Interviewer: Which surface does this nanobody cover on its target, an SRPBCC family protein from Actinomycetes?

Target: MSADSAVTGAGVELSLLVDLPPERLWELVTDVPGYGRWSPECEHTAWLGGATGRVGDRFAGRNRFGGGFVTSVVSVVTELSRPEVFAWVVLDGSGEVDRPGSVWRYELAPGAGAGQTSLRHSFVHGPGETGLRVLARQDPAALDRRLAELRHNMAASLAAMLDGERYREVPR

Starting binder: EVQLVESGGGLVQPGRSLTLSCAASGFTVSDNVMGWYRQAPGKQRELVAAIFFGGTDYADSVKGRFTISRDNAKNSIYLQMNSLRPEDTALYYCAATVFYPKGDYWGQGTQVTVSS

The predicted pose of the binder on its target:
């Protein structure tokens, strides 16, 4: 049993019921530059080279961690099915889209009520090399600690994105 | 003030190599996402290669032939272009996605022409 092998496929999922129609919520979740405004961890996001968010387009992100450690990453859009799915991968050092550091996804479906949307937001650690994979080799508890931190940061990001909107987290 | 200054373009025969250089000022290249883009006449600008913290990303059409690299001491990036083909003919731009001061910055471009 290896802590390293447990990292691939580990993830976080949040589900919300949001009082916005799917098309309105789609505009928020696909606003990539907004990610850097809403996240407590991601300081800045921007499309590379004037990209507009089509499948295969890249965007940059800058992340700040404890101790003032800052990284830049490149992400590649992998799914775009308006207004239901927006997904991307975060590249590791190899740049191989099929073996990413992580997979991120927004999934939207109509909610039970008129003008409501069921939103699912997820992170799944990929097979690529990441800082978390390095830490997990040294400390078996690092994975669970990082996933808890990430869930907190994802929830805070959604709260900022939906500021002024009515919503609730749906734990099941 | 952010500036990007490209150099190294020219006319070369197919199968030959060129190295493009981009000197950056006003920000630190290692802290940001840097890249090379190209635009052939009548076509949209496309990503050729990007370099970021701990990694690189290449367009499929150049993988195995082109290499992006960074020299932090000179605050510069490079594009080593090997096995050049006529379809590599384009205006090549250095570009930066800079987080502080926030913005997308572009050089003026350097022409690469691959022809017999």
């Amino acid at each position: 049993m290896s802590a390293d092998s447990a990292v691939t496929g580990a993830g976080v999922e949040l589900s919300l019921l949001v009082d916005l129609p799917p098309e309105r919520l789609w505009e928020l979740v696909t606003d990539v530059p907004g990610y850097g405004r809403w996240s407590p961890e991601c300081e800045h996001t921007a499309w590379l080279g004037g990209a507009t968010g089509r499948v295969g387009d890249r965007f940059a992100g800058r992340n700040r961690f404890g101790g003032g450690f800052v990284t830049s990453v490149v992400s590649v859009v992998t799914e775009l099915s308006r207004p239901e799915v927006f997904a991307w991968v975060v590249l590791d050092g190899s740049g191989e889209v099929d073996r990413p550091g992580s997979v991120w996804r927004y999934e939207l479906a109509p909610g039970a009520g008129a003008g409501q949307t069921s939103l699912r937001h997820s992170f799944v650690h990929g097979p690529g090399e990441t800082g978390l994979r390095v830490l997990a080799r040294q400390d078996p508890a690092a994975l669970d600690r990082r996933l808890a931190e990430l869930r907190h940061n994802m929830a805070a990001s959604l709260a900022a994105m939906l500021d002024g909107e009515r919503y609730r987290e749906v734990p099941r | 003030e952010v500036q990007l200054v490209e150099s190294g373009g020219g006319l070369v025969q197919p199968g030959r190599s060129l190295t493009l250089s981009c000197a950056a000022s006003g920000f630190t290249v290692s802290d940001n996402v840097m890249g090379w883009y190209r635009q052939a006449p009548g076509k949209q600008r496309e990503l050729v290669a990007a370099i970021f913290f701990g990694g690189t990303d290449y367009a499929d059409s150049v993988k195995g032939r082109f290499t992006i690299s960074r020299d932090n001491a000179k605050n510069s990036i490079y594009l080593q272009m090997n096995s050049l083909r006529p379809e590599d003919t384009a205006l090549y731009y250095c570009a930066a996605t800079v987080f502080y001061p926030k913005g997308d910055y572009w050089g003026q471009g350097t022409q690469v022409t691959v022809s017999s």

Designer: It covers a face of beta strands, including target Arg58, Ala60 and Ser72, and the neighbouring loops. Numbering runs sequentially along each chain, without an antibody scheme. All structures and outcomes here are computed, not measured.

Interviewer: What happens to binding when the binder carries F52W/D104E?

Designer: It is predicted to stay level, so the parent sequence, our best so far, stands. Binder Glu104 gains hydrogen bonds to the backbone of target Gly49 and Gly50. Meanwhile, binder Trp52 trades target Val73 for Leu91, and binder Phe53 loses contacts, so the effects may cancel.

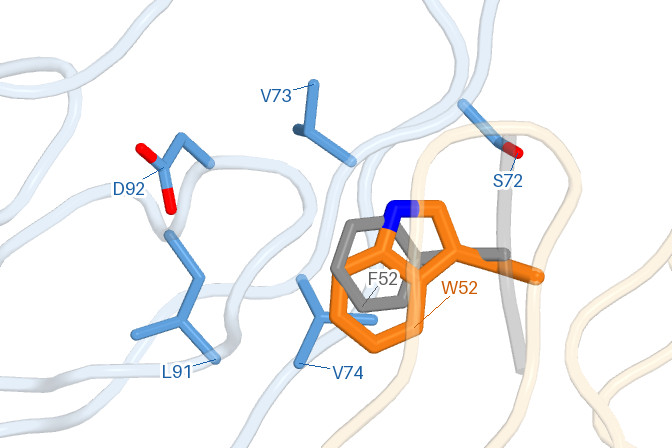
F52W near target Val73, Val74 and Leu91, with the old side chain gray, the new orange and the target blue. Each close-up shows one of several predicted models, with close polar atoms joined by dashes; the text follows the consensus of the predictions, so the two can differ.

Interviewer: Which way does binding move with K102P/D104E?

Designer: Upward, in the prediction, and this mutant becomes the parent sequence. Binder Pro102 still meets target His44. Binder Asp104 only brushes target Trp47, whereas the longer glutamate reaches the backbone of target Gly49 and Gly50. That may explain the gain, though neither substitution is isolated.

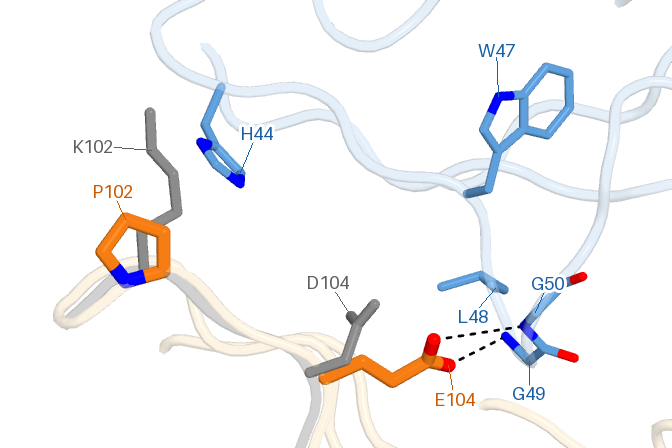
K102P/D104E near target His44, Gly49 and Gly50.

Interviewer: Does F53L/G55Y/D57Y/V98S bind more poorly than the parent sequence?

Designer: Yes, predicted binding is far weaker, with no reliable placement. Removing binder Asp57 forfeits a salt bridge to target Arg58, one possible cause among several.

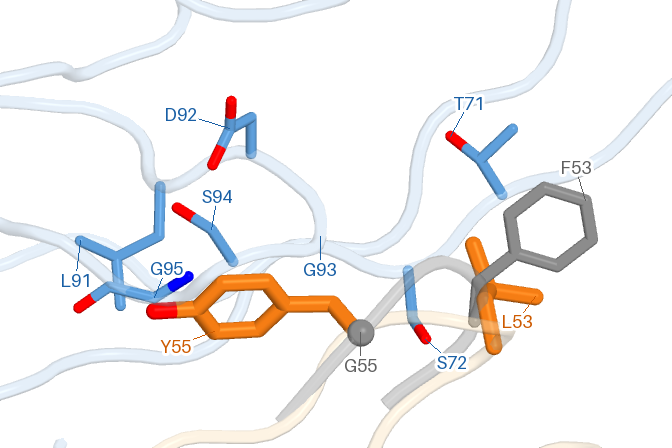
F53L/G55Y overlaid on the parent pose, near target Ser72 and Gly93.

Interviewer: How well does it bind after G55I/E104R?

Designer: Far less well, by prediction, and no convincing pose emerges. Isoleucine may crowd the target's Gly93 loop, while arginine reverses the charge that faces target Gly49 and Gly50.

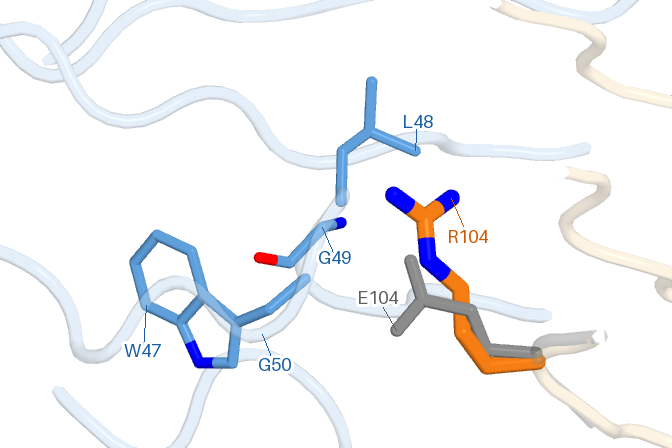
E104R overlaid on the parent pose, near target Gly49 and Gly50.

Interviewer: What happens with F53S/Y58E?

Designer: Predicted binding improves, and both substitutions carry forward. Binder Ser53 gives up the ring's packing against target Phe69 and Thr71, but keeps its backbone hydrogen bond to target Ser72 and adds another through its hydroxyl. A small polar group may suit that stretch of target backbone. Binder Glu58 loses the tyrosine's faint touch on target Arg58, and its share in the result is unknown.

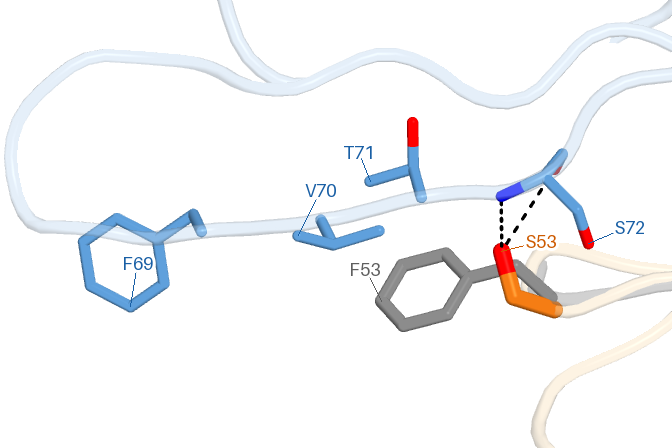
F53S near target Phe69, Thr71 and Ser72.

Interviewer: In which direction does G54S/E58Y/P101K/P102K take binding?

Designer: Upward, as modelled, making this the parent sequence. The contacts don't explain why. Binder Ser54 and Tyr58 only graze the target, Lys101 has no stable partner, and Lys102 meets target His44 as proline does. Some contacts with target Leu48 and Gly49 even disappear.

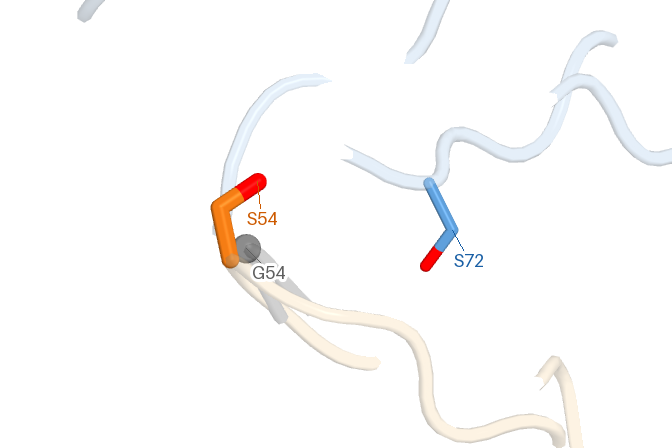
G54S beside target Ser72.

Interviewer: Is S54G/T97L a poorer binder than that?

Designer: Yes, it is predicted to be weaker. Binder Leu97 rests more fully against target Ala46 and Leu48, but binder Phe99 loses target Ala60. The backbone hydrogen bond to target Gly93 also shifts from binder Thr56 to Gly54.

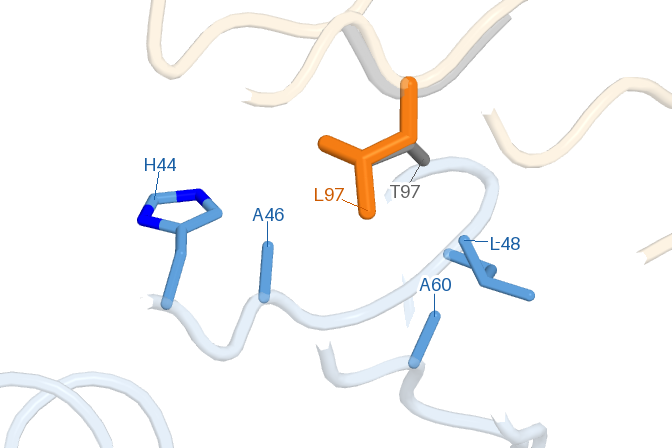
T97L near target Ala46, Leu48 and Ala60.

Interviewer: How does the binder fare after V33Y/F99M/K102P/E104D?

Designer: Much worse in the prediction, without a dependable pose. Tyrosine may be too large where binder Val33 meets target Leu48 and Ala60. Methionine also lacks the flat ring that binder Phe99 lays across target His44, Ala60, Gly61, Arg62 and Ser72.

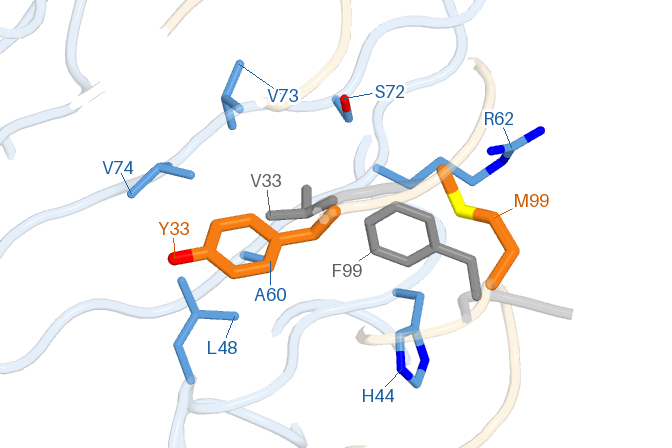
V33Y/F99M overlaid on the parent pose, near target His44, Leu48 and Ala60.

Interviewer: What does S54G/G103K do to binding?

Designer: It is expected to stay level, and the parent sequence stands. Binder Gly54 again bonds to the backbone of target Gly93, while binder position 103 makes no lasting contact either way.

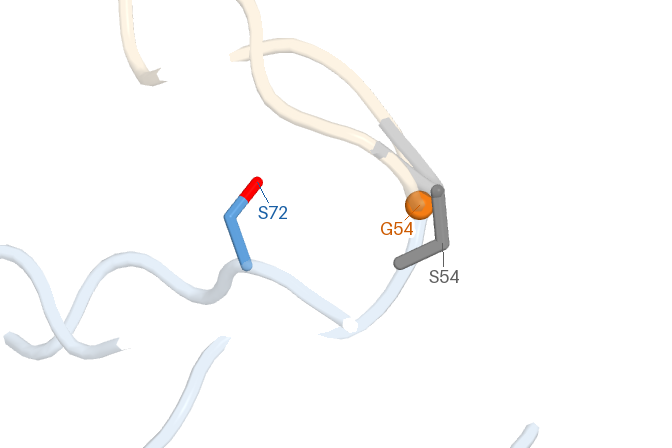
S54G beside target Ser72.

Interviewer: Does F52V/S53T/G55P/F99E move binding in either direction?

Designer: Sharply downward, as computed, and the binder finds no settled position. It loses two aromatic rings, Phe52 in CDR2, which covers target Ser72 through Val74, and Phe99 in CDR3. Burying a charge over target Ala60 is probably costly, and proline may distort the CDR2 turn.

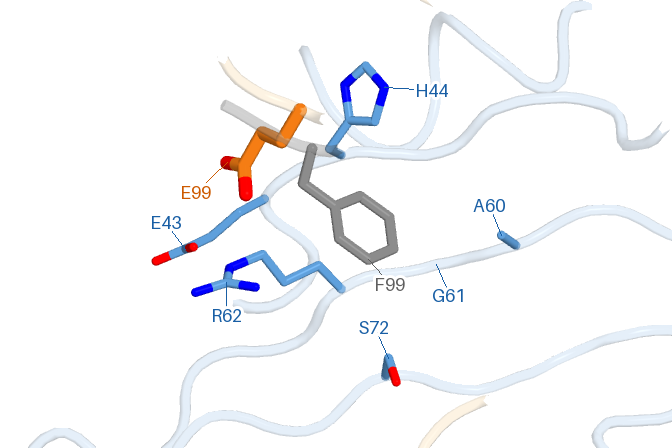
F99E overlaid on the parent pose, near target His44, Ala60 and Arg62.

Interviewer: Is binding poorer with T97L/Y100S?

Designer: No, predicted binding is comparable, and the parent sequence stays. Binder Leu97 again meets target Ala46 and Leu48 while binder Phe99 loses target Ala60, and binder position 100 stays unengaged. T97L and S54G are thus each tolerated in other company, so their joint loss may reflect the combination.

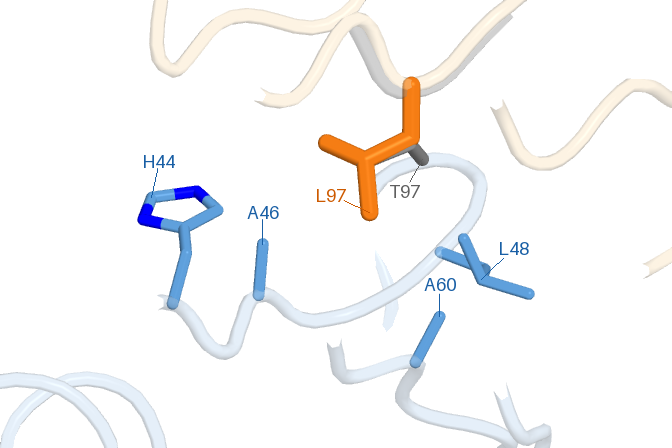
T97L near target His44, Ala46, Leu48 and Ala60.

Interviewer: How well does it bind after S53Y/D57W?

Designer: Far less well, in the model, despite some added packing. Binder Tyr53 reaches target Phe69 and Thr71 but lacks the serine's side-chain hydrogen bond to target Ser72. Binder Trp57 lies against target Arg58, Leu91 and Gly95 but cannot form the salt bridge. Bulk seems a poor replacement for those polar pairings.

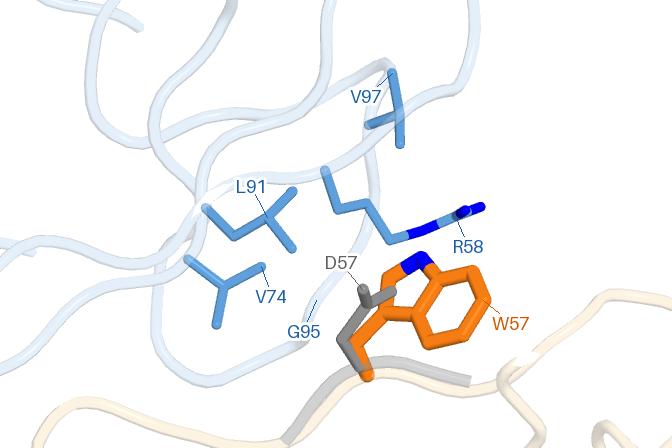
D57W near target Arg58, Leu91 and Gly95.

Interviewer: What happens when the binder carries G55D/E104D?

Designer: Predicted binding deteriorates greatly, leaving the pose uncertain. Binder Gly55 only skims target Gly93, so its value may lie in a backbone shape that glycine adopts easily. The shorter binder Asp104 may also fail to reach target Gly49.

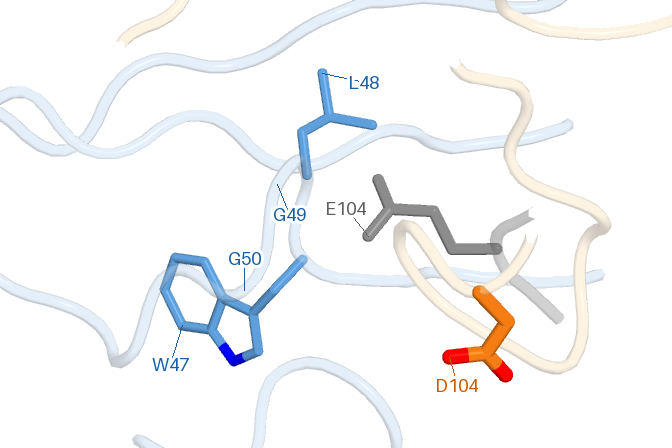
E104D overlaid on the parent pose, near target Leu48 and Gly49.

Interviewer: Which way does D31L/T97G go?

Designer: Steeply downward in the prediction, with no trustworthy placement. The contacts explain little, since binder Asp31 in CDR1 bonds to target Arg62 through its backbone, and binder Thr97 touches the target only lightly. Leucine may be unsuited to that polar spot, or glycine may loosen the base of CDR3.

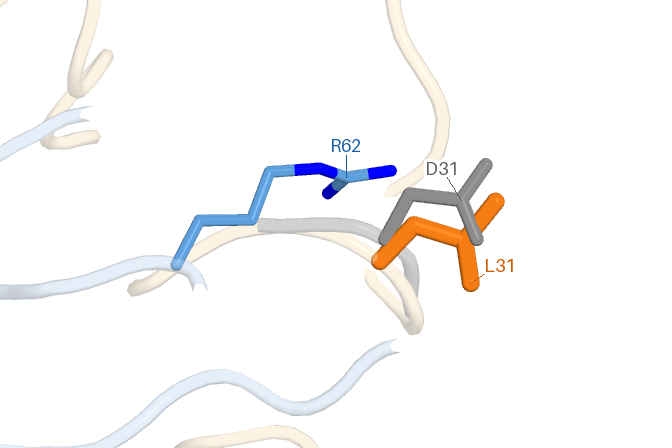
D31L overlaid on the parent pose, beside target Arg62.

Interviewer: Does G55Q/D57S/T97Y/E104D bind more weakly than the parent sequence?

Designer: Yes, far more weakly as modelled, and in a different pose. Binder Gln55 and Ser57 now lie against target Thr71, and binder Tyr97 against target Gly66 and Phe69. Those contacts apparently cannot make up for the lost bonds to target Arg58 and Gly49.

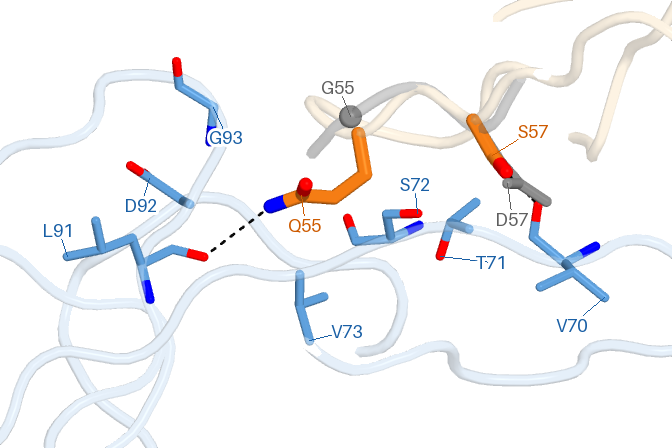
G55Q/D57S near target Val70, Thr71 and Leu91, with the parent overlaid on the new pose.

Interviewer: How does it bind after D31E/T56R?

Designer: About as well as before, by prediction, so neither substitution is kept. Binder Arg56 retains the bond to target Gly93, which joins two backbones and probably asks little of the side chain. Binder Glu31 loses the link to target Arg62 at no evident cost.

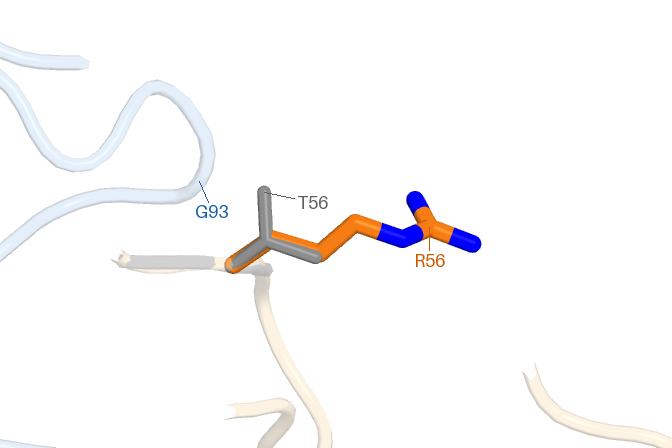
T56R beside target Gly93.

Interviewer: What does D31Q/S53L do?

Designer: Computed binding deteriorates greatly. Binder Leu53 meets target Thr71 but has no hydroxyl for target Ser72, and binder Phe52 loses its contact with that serine too. Binder Gln31 only brushes target Arg62. Since the previous mutant tolerates losing that link, position 53 is the likelier cause.

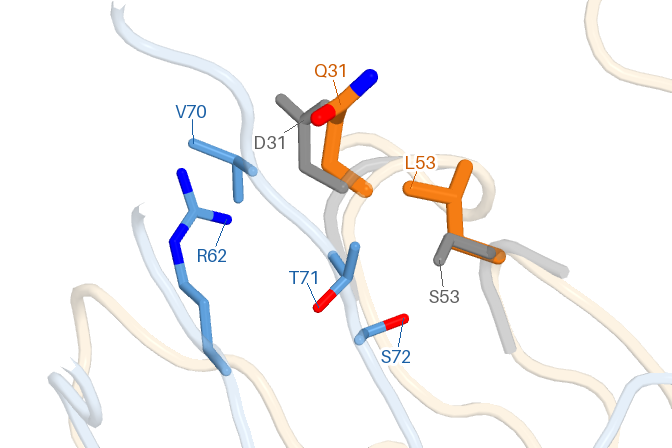
D31Q/S53L near target Arg62, Thr71 and Ser72.

Interviewer: In which direction does F99N/K102L move binding?

Designer: Far downward, as predicted, with no well-defined pose. Both binder positions meet target His44 in the parent sequence. Position 102 accommodates either lysine or proline, so I suspect the small, polar asparagine, which cannot cover the surface that phenylalanine does.

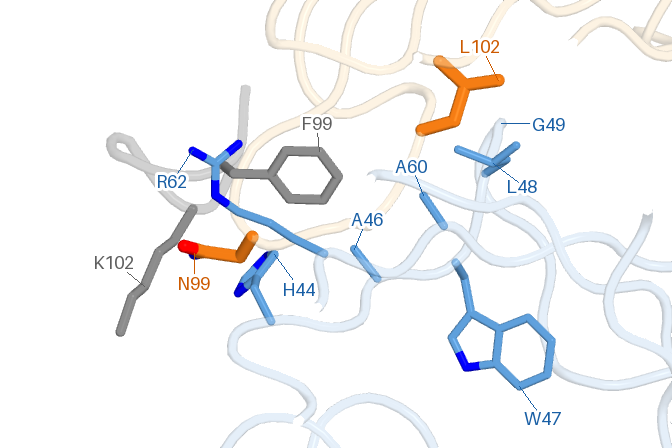
F99N/K102L overlaid on the parent pose, near target His44, Ala60 and Arg62.

Interviewer: Which design comes out best overall?

Designer: The one carrying F53S/G54S/P101K/D104E relative to the starting binder, with far better predicted binding and a confidently modelled interface.

Final binder: EVQLVESGGGLVQPGRSLTLSCAASGFTVSDNVMGWYRQAPGKQRELVAAIFSSGTDYADSVKGRFTISRDNAKNSIYLQMNSLRPEDTALYYCAATVFYKKGEYWGQGTQVTVSS

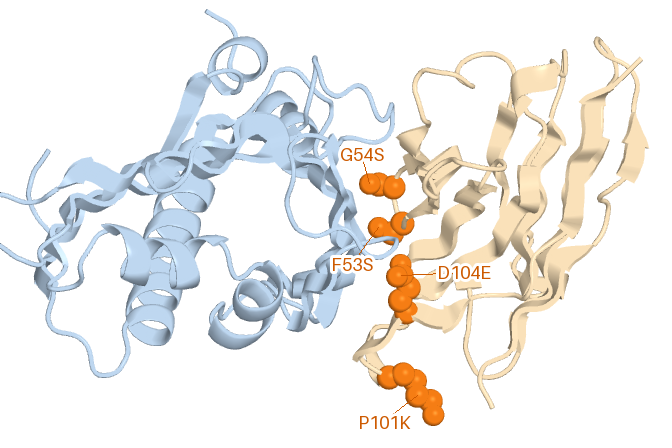
The final complex, with the target pale blue, the binder pale orange and the side chains that differ from the start as orange spheres.

Interviewer: What does this target want from a binder?

Designer: The predictions favor aromatic rings lying on its strands, binder Phe99 over target His44 and Ala60 and binder Phe52 over target Val73 and Val74, with compact binder Val33 against target Leu48. Around those, they favor well-fitted polar groups: binder Ser53 for the backbone of target Ser72, binder Asp57 for target Arg58, and binder Glu104, long enough to reach target Gly49. Binder positions 56, 100 and 103 look forgiving.

They disfavor replacing binder Gly55 or Phe99, putting bulk at 53, removing the acid at 57, and shortening or reversing the one at 104. Each of those lessons is an inference, because every mutant combines substitutions.